# Shaping a nanobody against an HxlR family regulator

The target is an HxlR family transcriptional regulator from Mucilaginibacter, possibly just one domain of it.

Target sequence: MGMINVNGKVQEATCLQERAAMLDTFEALAGKWKLPILRYLSNRPDEQNTFKKIQRELGAISAKVLTQELKDLETNKLITRTVLPTKPVMVAYRVTQHGLTVIPLTDQIVQWGLNHRTELR

The binder is a nanobody, numbered sequentially rather than by an antibody scheme.

Starting sequence: QVQLQESGGGLVQPGGSLRLSCAASGSIFPIDFMGWYRQVPGKERELVATINDDGVPNFADSARGRFTISRGNAKNTVYLQMNNLKPEDTAVYYCWSYQEEAGGESTWGQGTQVTVSS

Predicted complex (target, then binder):
């Protein structure tokens, strides 16, 4: 049962409010790569995570798809793109504080996926 | 292949103003960042200002408050308005661009000289 804050008062969400909240979540996070990208970045807070590094280490993602996923994540305030004053010039990608709030959700998604794979055998 | 063409450099008195322009051509991908770096002889190239594809600027401390940066409507042109220029702003100014879809690649212009001298 989800909880919603209405004018400072916490109460149970209606079925319609729960459905709307799920649709908002999918609008921000849906797709094959958004959650894996957030998880990758969250595990590497002290690294300089460039576009090339992310693409290489995720593997089978194209530059076009990675570009769109990163732009969507930035639009939803889940990551930042920063030009660093390094030699050579570097553009780095980092998870935001808001983006970190997604990580516990990804843990549940992983566990469900592992269980699901076993069930389909 | 992206090519960058700078213009607007020159000689100006202290306290004066200059506007640098840079136009990108030959680009098959969107340009995610454009910006300006500068280099004084004997020193390393340093950041002056950048601007992303949403028009959000970023400035080095030396430029903040005196310089402004903007992109043209087509997002393939960047402008640097430099006000209250000081002798320490004398440098070669380079246009810079960055394209994610090209694999996270940077491109540089050939540079334009800015000289602040009385």
């Amino acid at each position: 049962m989800g909880m919603i804050n209405v004018n400072g008062k916490v109460q149970e969400a209606t079925c319609l409010q729960e459905r709307a909240a799920m649709l908002d979540t999918f609008e921000a996070l849906a797709g094959k790569w958004k959650l894996p990208i957030l998880r990758y970045l969250s595990n590497r807070p002290d690294e300089q995570n460039t576009f090339k590094k992310i693409q290489r280490e995720l593997g089978a993602i194209s530059a076009k798809v990675l570009t769109q996923e990163l732009k969507d994540l930035e639009t939803n305030k889940l990551i930042t793109r920063t030009v660093l004053p390094t030699k050579p010039v570097m553009v780095a990608y980092r998870v935001t504080q808001h983006g970190l709030t997604v990580i516990p959700l990804t843990d549940q998604i992983v566990q469900w996926g592992l269980n699901h794979r076993t069930e389909l055998r | 292949q992206v090519q960058l063409q700078e213009s607007g450099g020159g000689l100006v008195q202290p306290g004066g103003s200059l506007r640098l322009s840079c136009a990108a051509s030959g680009s098959i991908f969107p340009i995610d960042f454009m910006g300006w770096y500068r280099q004084v002889p004997g020193k390393e190239r340093e950041l002056v200002a950048t601007i992303n594809d949403d028009g959000v600027p970023n400035f080095a401390d030396s430029a903040r408050g005196r310089f402004t940066i903007s992109r043209g409507n087509a997002k393939n042109t960047v402008y640097l308005q430099m006000n209250n220029l000081k002798p320490e702003d004398t440098a070669v100014y380079y246009c810079w661009s960055y394209q994610e879809e090209a694999g996270g690649e940077s491109t540089w212009g050939q540079g334009t000289q800015v000289t602040v001298s009385s």

The target's site spans helices bearing Phe51, Lys52, Thr67, Lys71 and Glu74, strands bearing Arg81, Val83, Val91 and Tyr93, and loops bearing Thr50, Lys87, Val89 and Met90. All structures and outcomes here are computed, not measured. Each mutant is compared with the parent, the best design so far.

## Contacts across the three CDRs

Problem: Would T50I+N52D+E101Y be preferred over the parent for engaging the target?

Solution: No, the parent is predicted to bind far better. In the parent, binder Thr50 rests on target Val83, Asn52 grazes target Arg81, and Glu101 lies against target Lys64 and Thr67, with a backbone hydrogen bond to the latter. The mutant yields no reliable complex, so the cause cannot be traced.

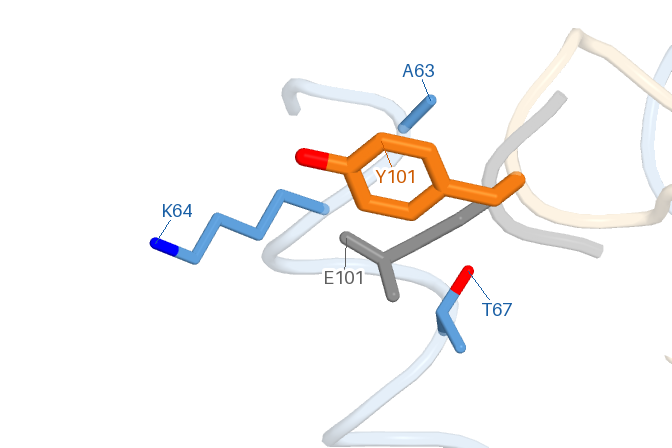
E101Y beside target Ala63, Lys64 and Thr67, with the old side chain gray, the new one orange and target residues blue. Only one of the repeated predictions is pictured each time, with dashes for its possible hydrogen bonds; the discussion ignores those that don't recur across predictions.

Problem: Is the effect of F33L+E105D on affinity enhancing, neutral or detrimental?

Solution: Detrimental, as modelled. In CDR1, Leu33 keeps Phe33's contact with target Arg81 but trades Val83 for Val91. In CDR3, the shorter Asp105 retains the salt bridge to target Lys52 without Glu105's packing. Binder Asp32 and Asp53 also lose their bridges to target Arg81, which may contribute.

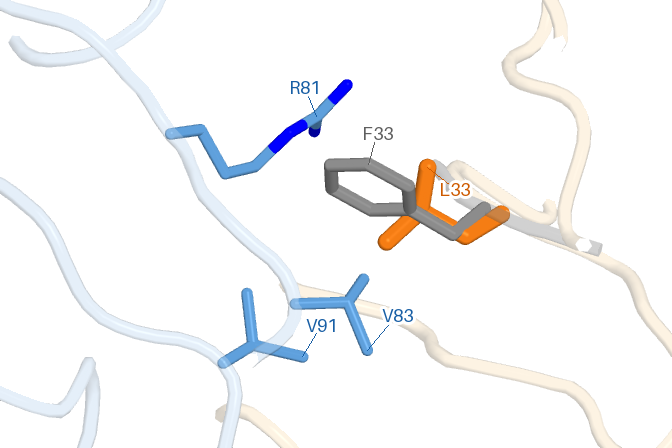
F33L beside target Arg81, Val83 and Val91.

Problem: Does F29S+A102K make this a better binder?

Solution: No, predicted binding is about the same. Neither position touches the target steadily before or after, which probably explains the tolerance. Binder Phe33 gains contact with target Val91, without evident benefit.

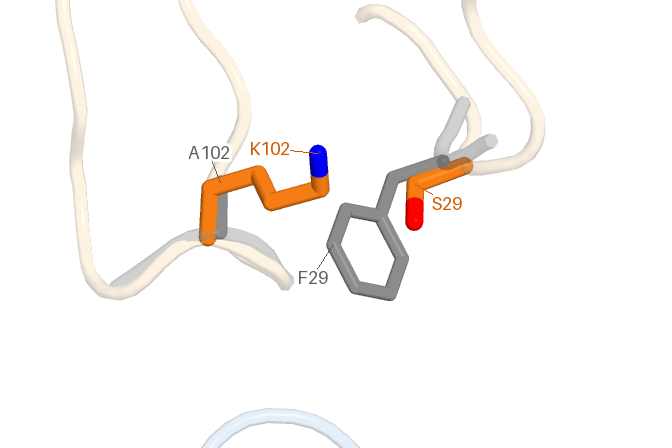
F29S and A102K, with no target residue near enough to draw.

## Around the target's strands

Problem: Would F33I+Y98I be expected to raise or lower binding?

Solution: Lower it sharply, most likely. The parent's Phe33 covers target Arg81 and Val83, while its CDR3 Tyr98 lies on target Val91 and hydrogen-bonds to target Tyr93. Isoleucine offers neither a ring nor a hydroxyl, but no dependable pose emerges to show which loss matters.

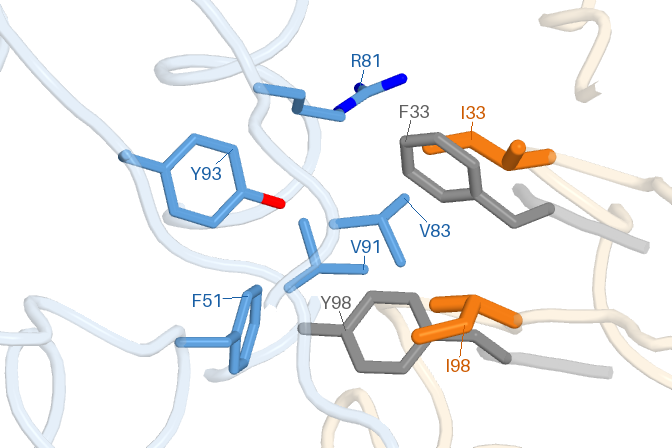
F33I and Y98I near target Arg81, Val83, Val91 and Tyr93.

Problem: Would D32G+F33I be preferred over the parent?

Solution: Yes, it is predicted to bind better. Gly32 gives up Asp32's salt bridges to target Lys71 and Arg81, while Ile33 adds target Val91 to the Arg81 and Val83 contacts. Binder Glu100 leaves target Tyr93. Removing one acid from a cluster with binder Asp53 and Glu100 may ease repulsion, though neither mutation is isolated. Since Ile33 is tolerated here, Y98I looks the likelier cause of the previous loss. This mutant becomes the parent.

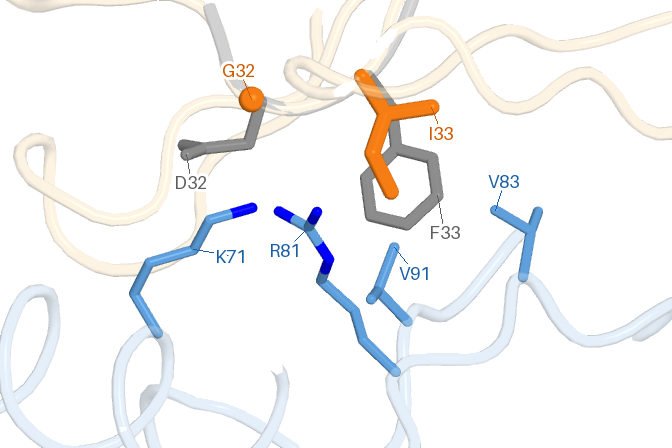
D32G and F33I beside target Lys71, Arg81, Val83 and Val91.

Problem: How would you classify I33V+D54F: enhancing, neutral or detrimental?

Solution: Strongly detrimental in the prediction. The smaller Val33 keeps target Arg81 but reaches neither Val83 nor Val91. In CDR2, Phe54 leans on target Lys71 and Glu74, but cannot form the bridge to Lys71 that Asp54 makes in this parent. Binder Tyr98 also loses its hydrogen bond to target Tyr93.

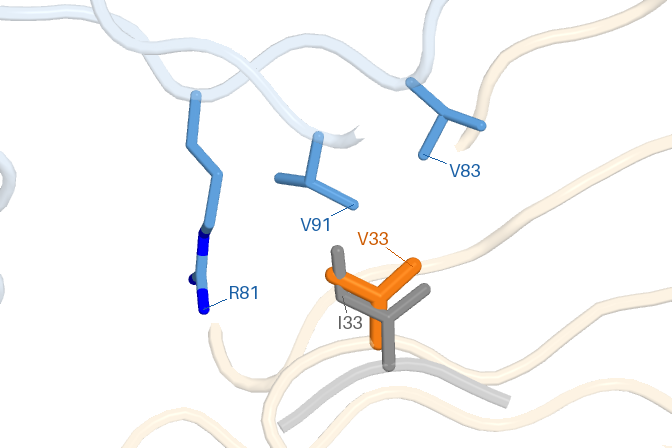
I33V beside target Arg81, Val83 and Val91.

## CDR loops along the helices and strands

Problem: Does P30N+I33F+G104D improve the binder?

Solution: Yes, according to the model. Position 30 makes no steady contact either way, and Phe33 touches the same residues as Ile33. In CDR3, Gly104 only skims target Phe51 and Lys52, whereas Asp104 hydrogen-bonds to their backbone and to target Thr50, and nestles against Phe51. Carboxylates suit the exposed amides at a helix's start, so this is a plausible, though not isolated, source of the gain. Binder Tyr98 also reaches target Met90 and moves its hydrogen bond from Tyr93 to the Val91 backbone. This mutant becomes the parent.

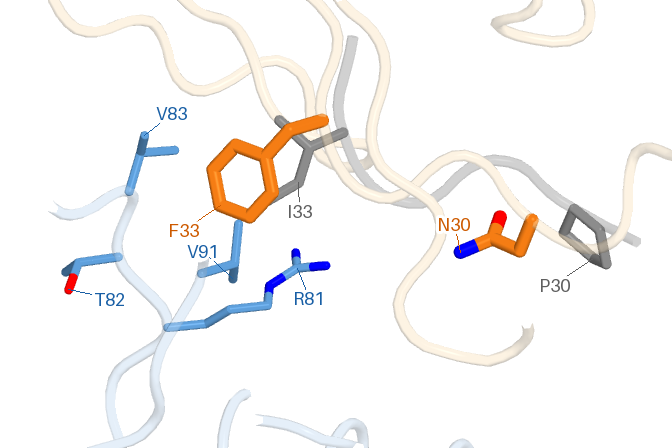
I33F and P30N, shown with target Arg81, Val83 and Val91.

Problem: Should F29S+S106A raise or lower binding?

Solution: It is expected to lower it greatly. Neither position has steady target contact before or after, so direct contacts do not explain this. Elsewhere, binder Tyr98 loses target Met90 and its bond to Val91, and binder Glu101 loses its bond to target Thr67. Ser106 may support CDR3's shape, although F29S was tolerated only in a different background.

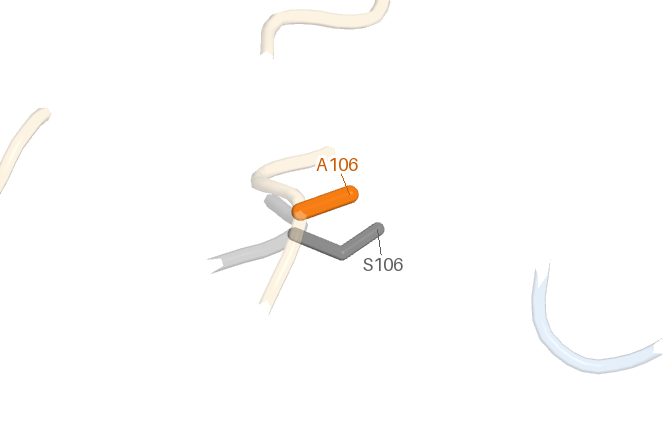
S106A, with no target residue near enough to draw.

Problem: Would Y98P+E100Y be preferred over the parent?

Solution: No, the parent is heavily favored in the prediction, and the mutant has no trustworthy pose. Proline cannot reproduce Tyr98's reach over target Met90 and Val91, and it constrains the backbone. Glu100 touches target Phe51 and pairs with target Arg81; tyrosine lacks the charge for that pairing.

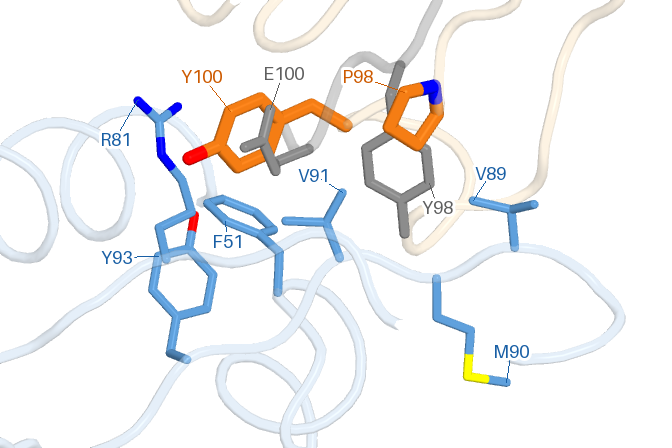
Y98P and E100Y laid onto the parent's pose, near target Phe51, Arg81, Met90 and Val91.

Problem: Is N52E+D54A+W96I enhancing, neutral or detrimental for affinity?

Solution: Severely detrimental, as computed. Unlike the lightly touching Asn52, Glu52 bridges to target Arg81, but it also sits near the like-charged target Glu74. Ala54 drops the bridge to target Lys71, and binder Asp53 loses both of its bridges. In CDR3, Ile96 keeps only target Val89 where Trp96 also covers Val83. One new charge pair apparently cannot repay these losses.

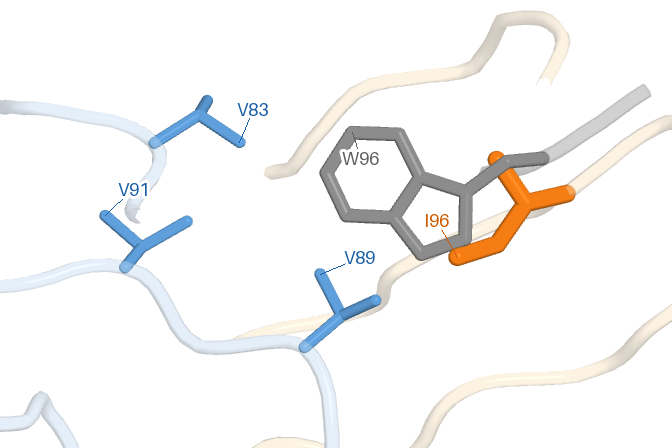
W96I beside target Val83, Val89 and Val91.

Problem: Does G32S+D53P+D104S make a better binder?

Solution: No, a much worse one by prediction, with no credible complex. Serine adds a side chain where Gly32 brushes target Arg81, and proline removes the charge that pairs Asp53 with target Lys71 and Arg81. Ser104 lacks the carboxylate facing target Thr50, Phe51 and Lys52. Any of these could matter.

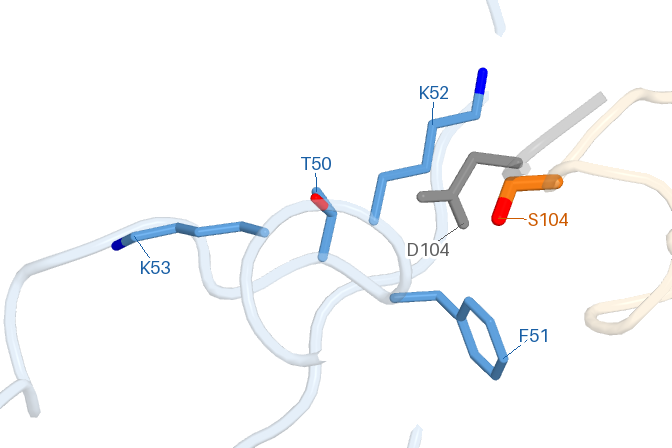
D104S beside target Thr50, Phe51, Lys52 and Lys53.

Problem: Would Y98S+E101D be expected to raise or lower binding?

Solution: Lower it substantially, most likely. Ser98 just skims target Val91, losing the Met90 contact and the hydrogen bond. Glu101 spans target Phe51, Ala63 and Thr67 and hydrogen-bonds to Thr67, whereas Asp101 reaches only Phe51. Keeping a hydroxyl and a charge seems insufficient without the length to place them.

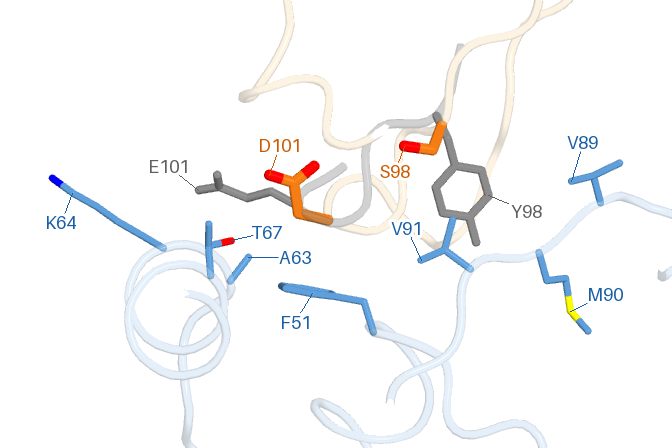
Y98S and E101D near target Phe51, Ala63, Thr67, Met90 and Val91.

## The helix at target Phe51 and the wider site

Problem: Would T50P+D104R be preferred over the parent?

Solution: No, the parent is predicted to bind much better, and the mutant cannot be placed reliably. Binder Thr50 only grazes target Val83, but proline could disturb its strand. Arg104 replaces the acid bonded to target Thr50, Phe51 and Lys52 with a positive charge, probably a poor match for backbone amides and nearby lysines.

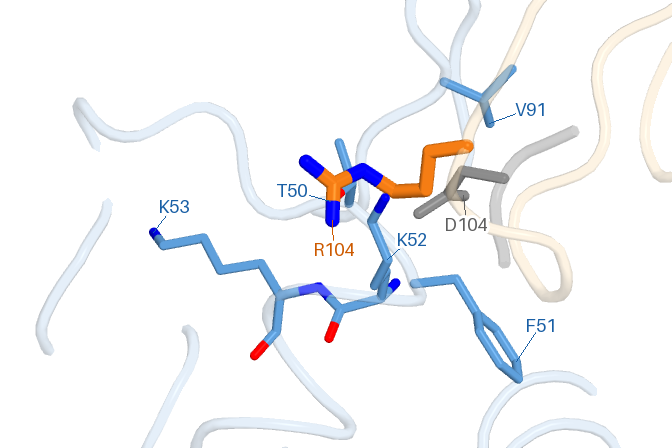
D104R laid onto the parent's pose, beside target Thr50, Phe51, Lys52 and Lys53.

Problem: Would you class D53N+D104Y as enhancing, neutral or detrimental?

Solution: Highly detrimental in the model, which finds no convincing pose. Asn53 keeps aspartate's shape but lacks the charge for bridging to target Lys71 and Arg81. Tyr104 puts a bulky ring where a compact acid meets the backbone of target Phe51 and Lys52. Their separate costs are unknown.

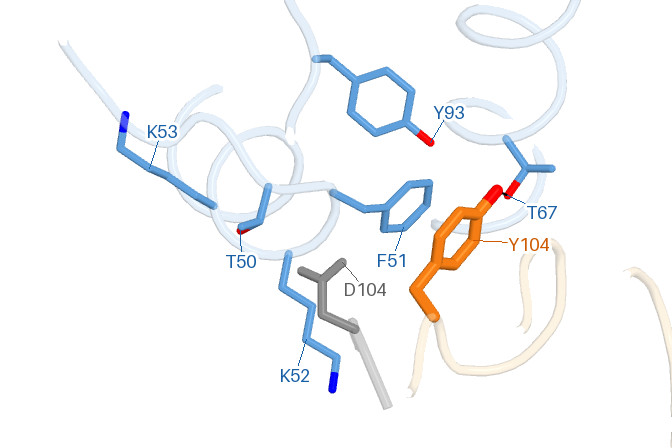
D104Y near target Thr50, Phe51, Lys52 and Lys53.

Problem: Does F33Y+Y98A+E101Y make this a better binder?

Solution: No, predicted binding is far worse, and the binding mode is unresolved. Tyr33 adds a hydroxyl to the ring covering target Arg81, Val83 and Val91. Ala98 removes the ring on target Met90 and Val91, and Tyr101 replaces the flexible acid bonded to target Thr67. Lost packing or crowding could each contribute.

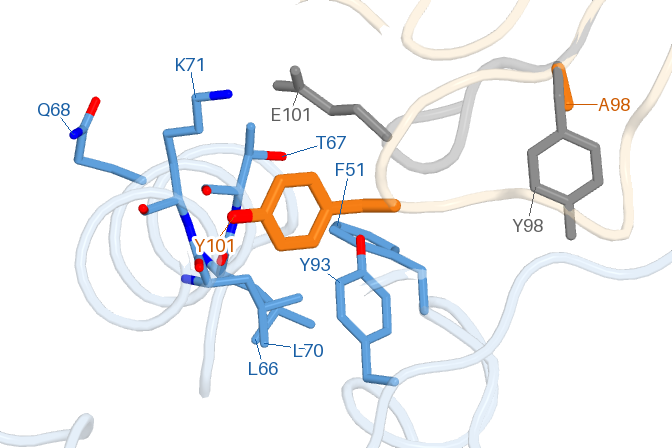
E101Y and Y98A laid onto the parent's pose, with target Phe51, Thr67, Lys71 and Tyr93.

Problem: Should G32V+F33W+D104N raise or lower binding?

Solution: A large drop is expected. Val32, like glycine, hardly touches target Arg81, while Trp33 keeps target Val83 and Val91 but loses Arg81. Asn104 holds none of Asp104's contacts, suggesting that charge matters there. However, the whole binder shifts, and Tyr98 and Glu101 lose their hydrogen bonds too, so added CDR1 bulk could also be responsible.

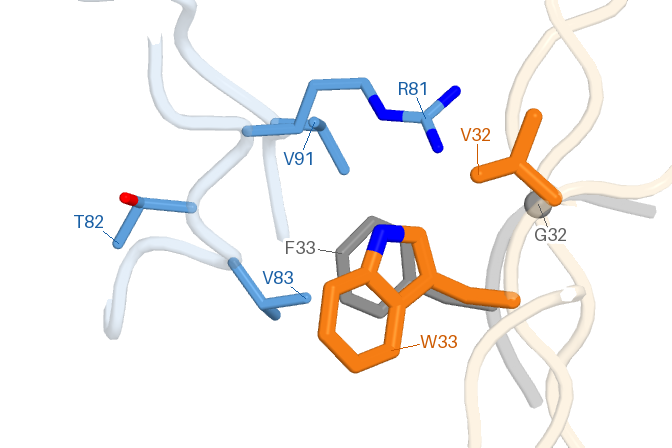
F33W and G32V near target Arg81, Val83 and Val91.

Problem: Would G32M+N52Q+D54Y be preferred over the parent?

Solution: No, the parent's computed binding is far better. Met32 gains packing against target Arg81, and Gln52 remains as marginal as Asn52. Tyr54 removes a like-charge approach to target Glu74 but sacrifices the bridge to target Lys71. Binder Tyr98 again loses target Met90 and its bond to Val91, which may compound the cost.

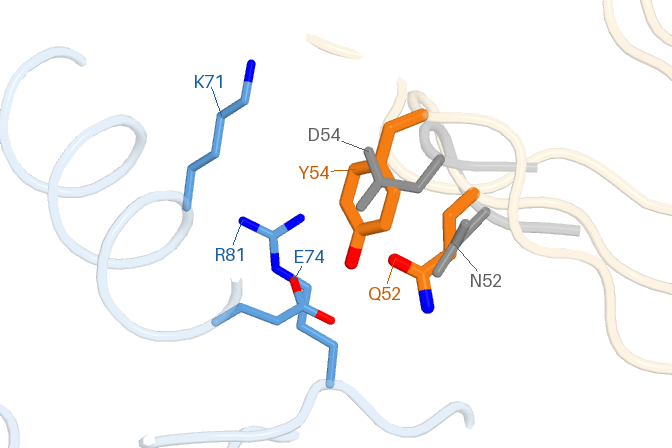
D54Y and N52Q beside target Lys71, Glu74 and Arg81.

## What the target wants

The best design is P30N+D32G+G104D relative to the start, with Phe33 restored, and is predicted to bind far better than the starting nanobody.

Final sequence: QVQLQESGGGLVQPGGSLRLSCAASGSIFNIGFMGWYRQVPGKERELVATINDDGVPNFADSARGRFTISRGNAKNTVYLQMNNLKPEDTAVYYCWSYQEEAGDESTWGQGTQVTVSS

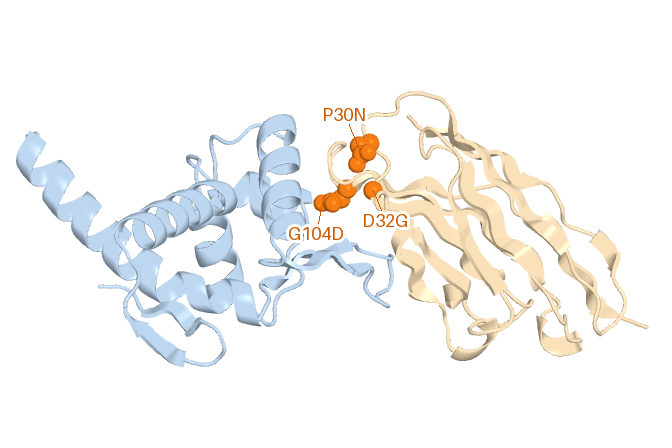
The final complex, with the target pale blue, the binder pale orange and side chains that differ from the start as orange spheres.

The predictions favor broad hydrophobic cover over target Val83, Val89, Met90 and Val91. Binder Phe33, Trp96 and Tyr98 supply it, with framework Tyr37 and Trp108 also on Val89. Isoleucine can serve at position 33.

They also favor well-placed acids. Binder Asp53 pairs with target Lys71 and Arg81, Asp54 with Lys71, Glu100 with Arg81, and framework Glu44 with Lys87. Binder Glu101 reaches target Thr67, and Asp104 bonds to target Thr50 and the Phe51 and Lys52 backbone. Yet not every salt bridge is needed: the best design has glycine in place of Asp32.

The models argue against shrinking binder positions 96, 98 or 101, replacing the acids at 53, 54 or 104, adding bulk at 32, or assuming that residues without contacts are free to change. Every mutant combines mutations, so these preferences for individual positions remain inferences.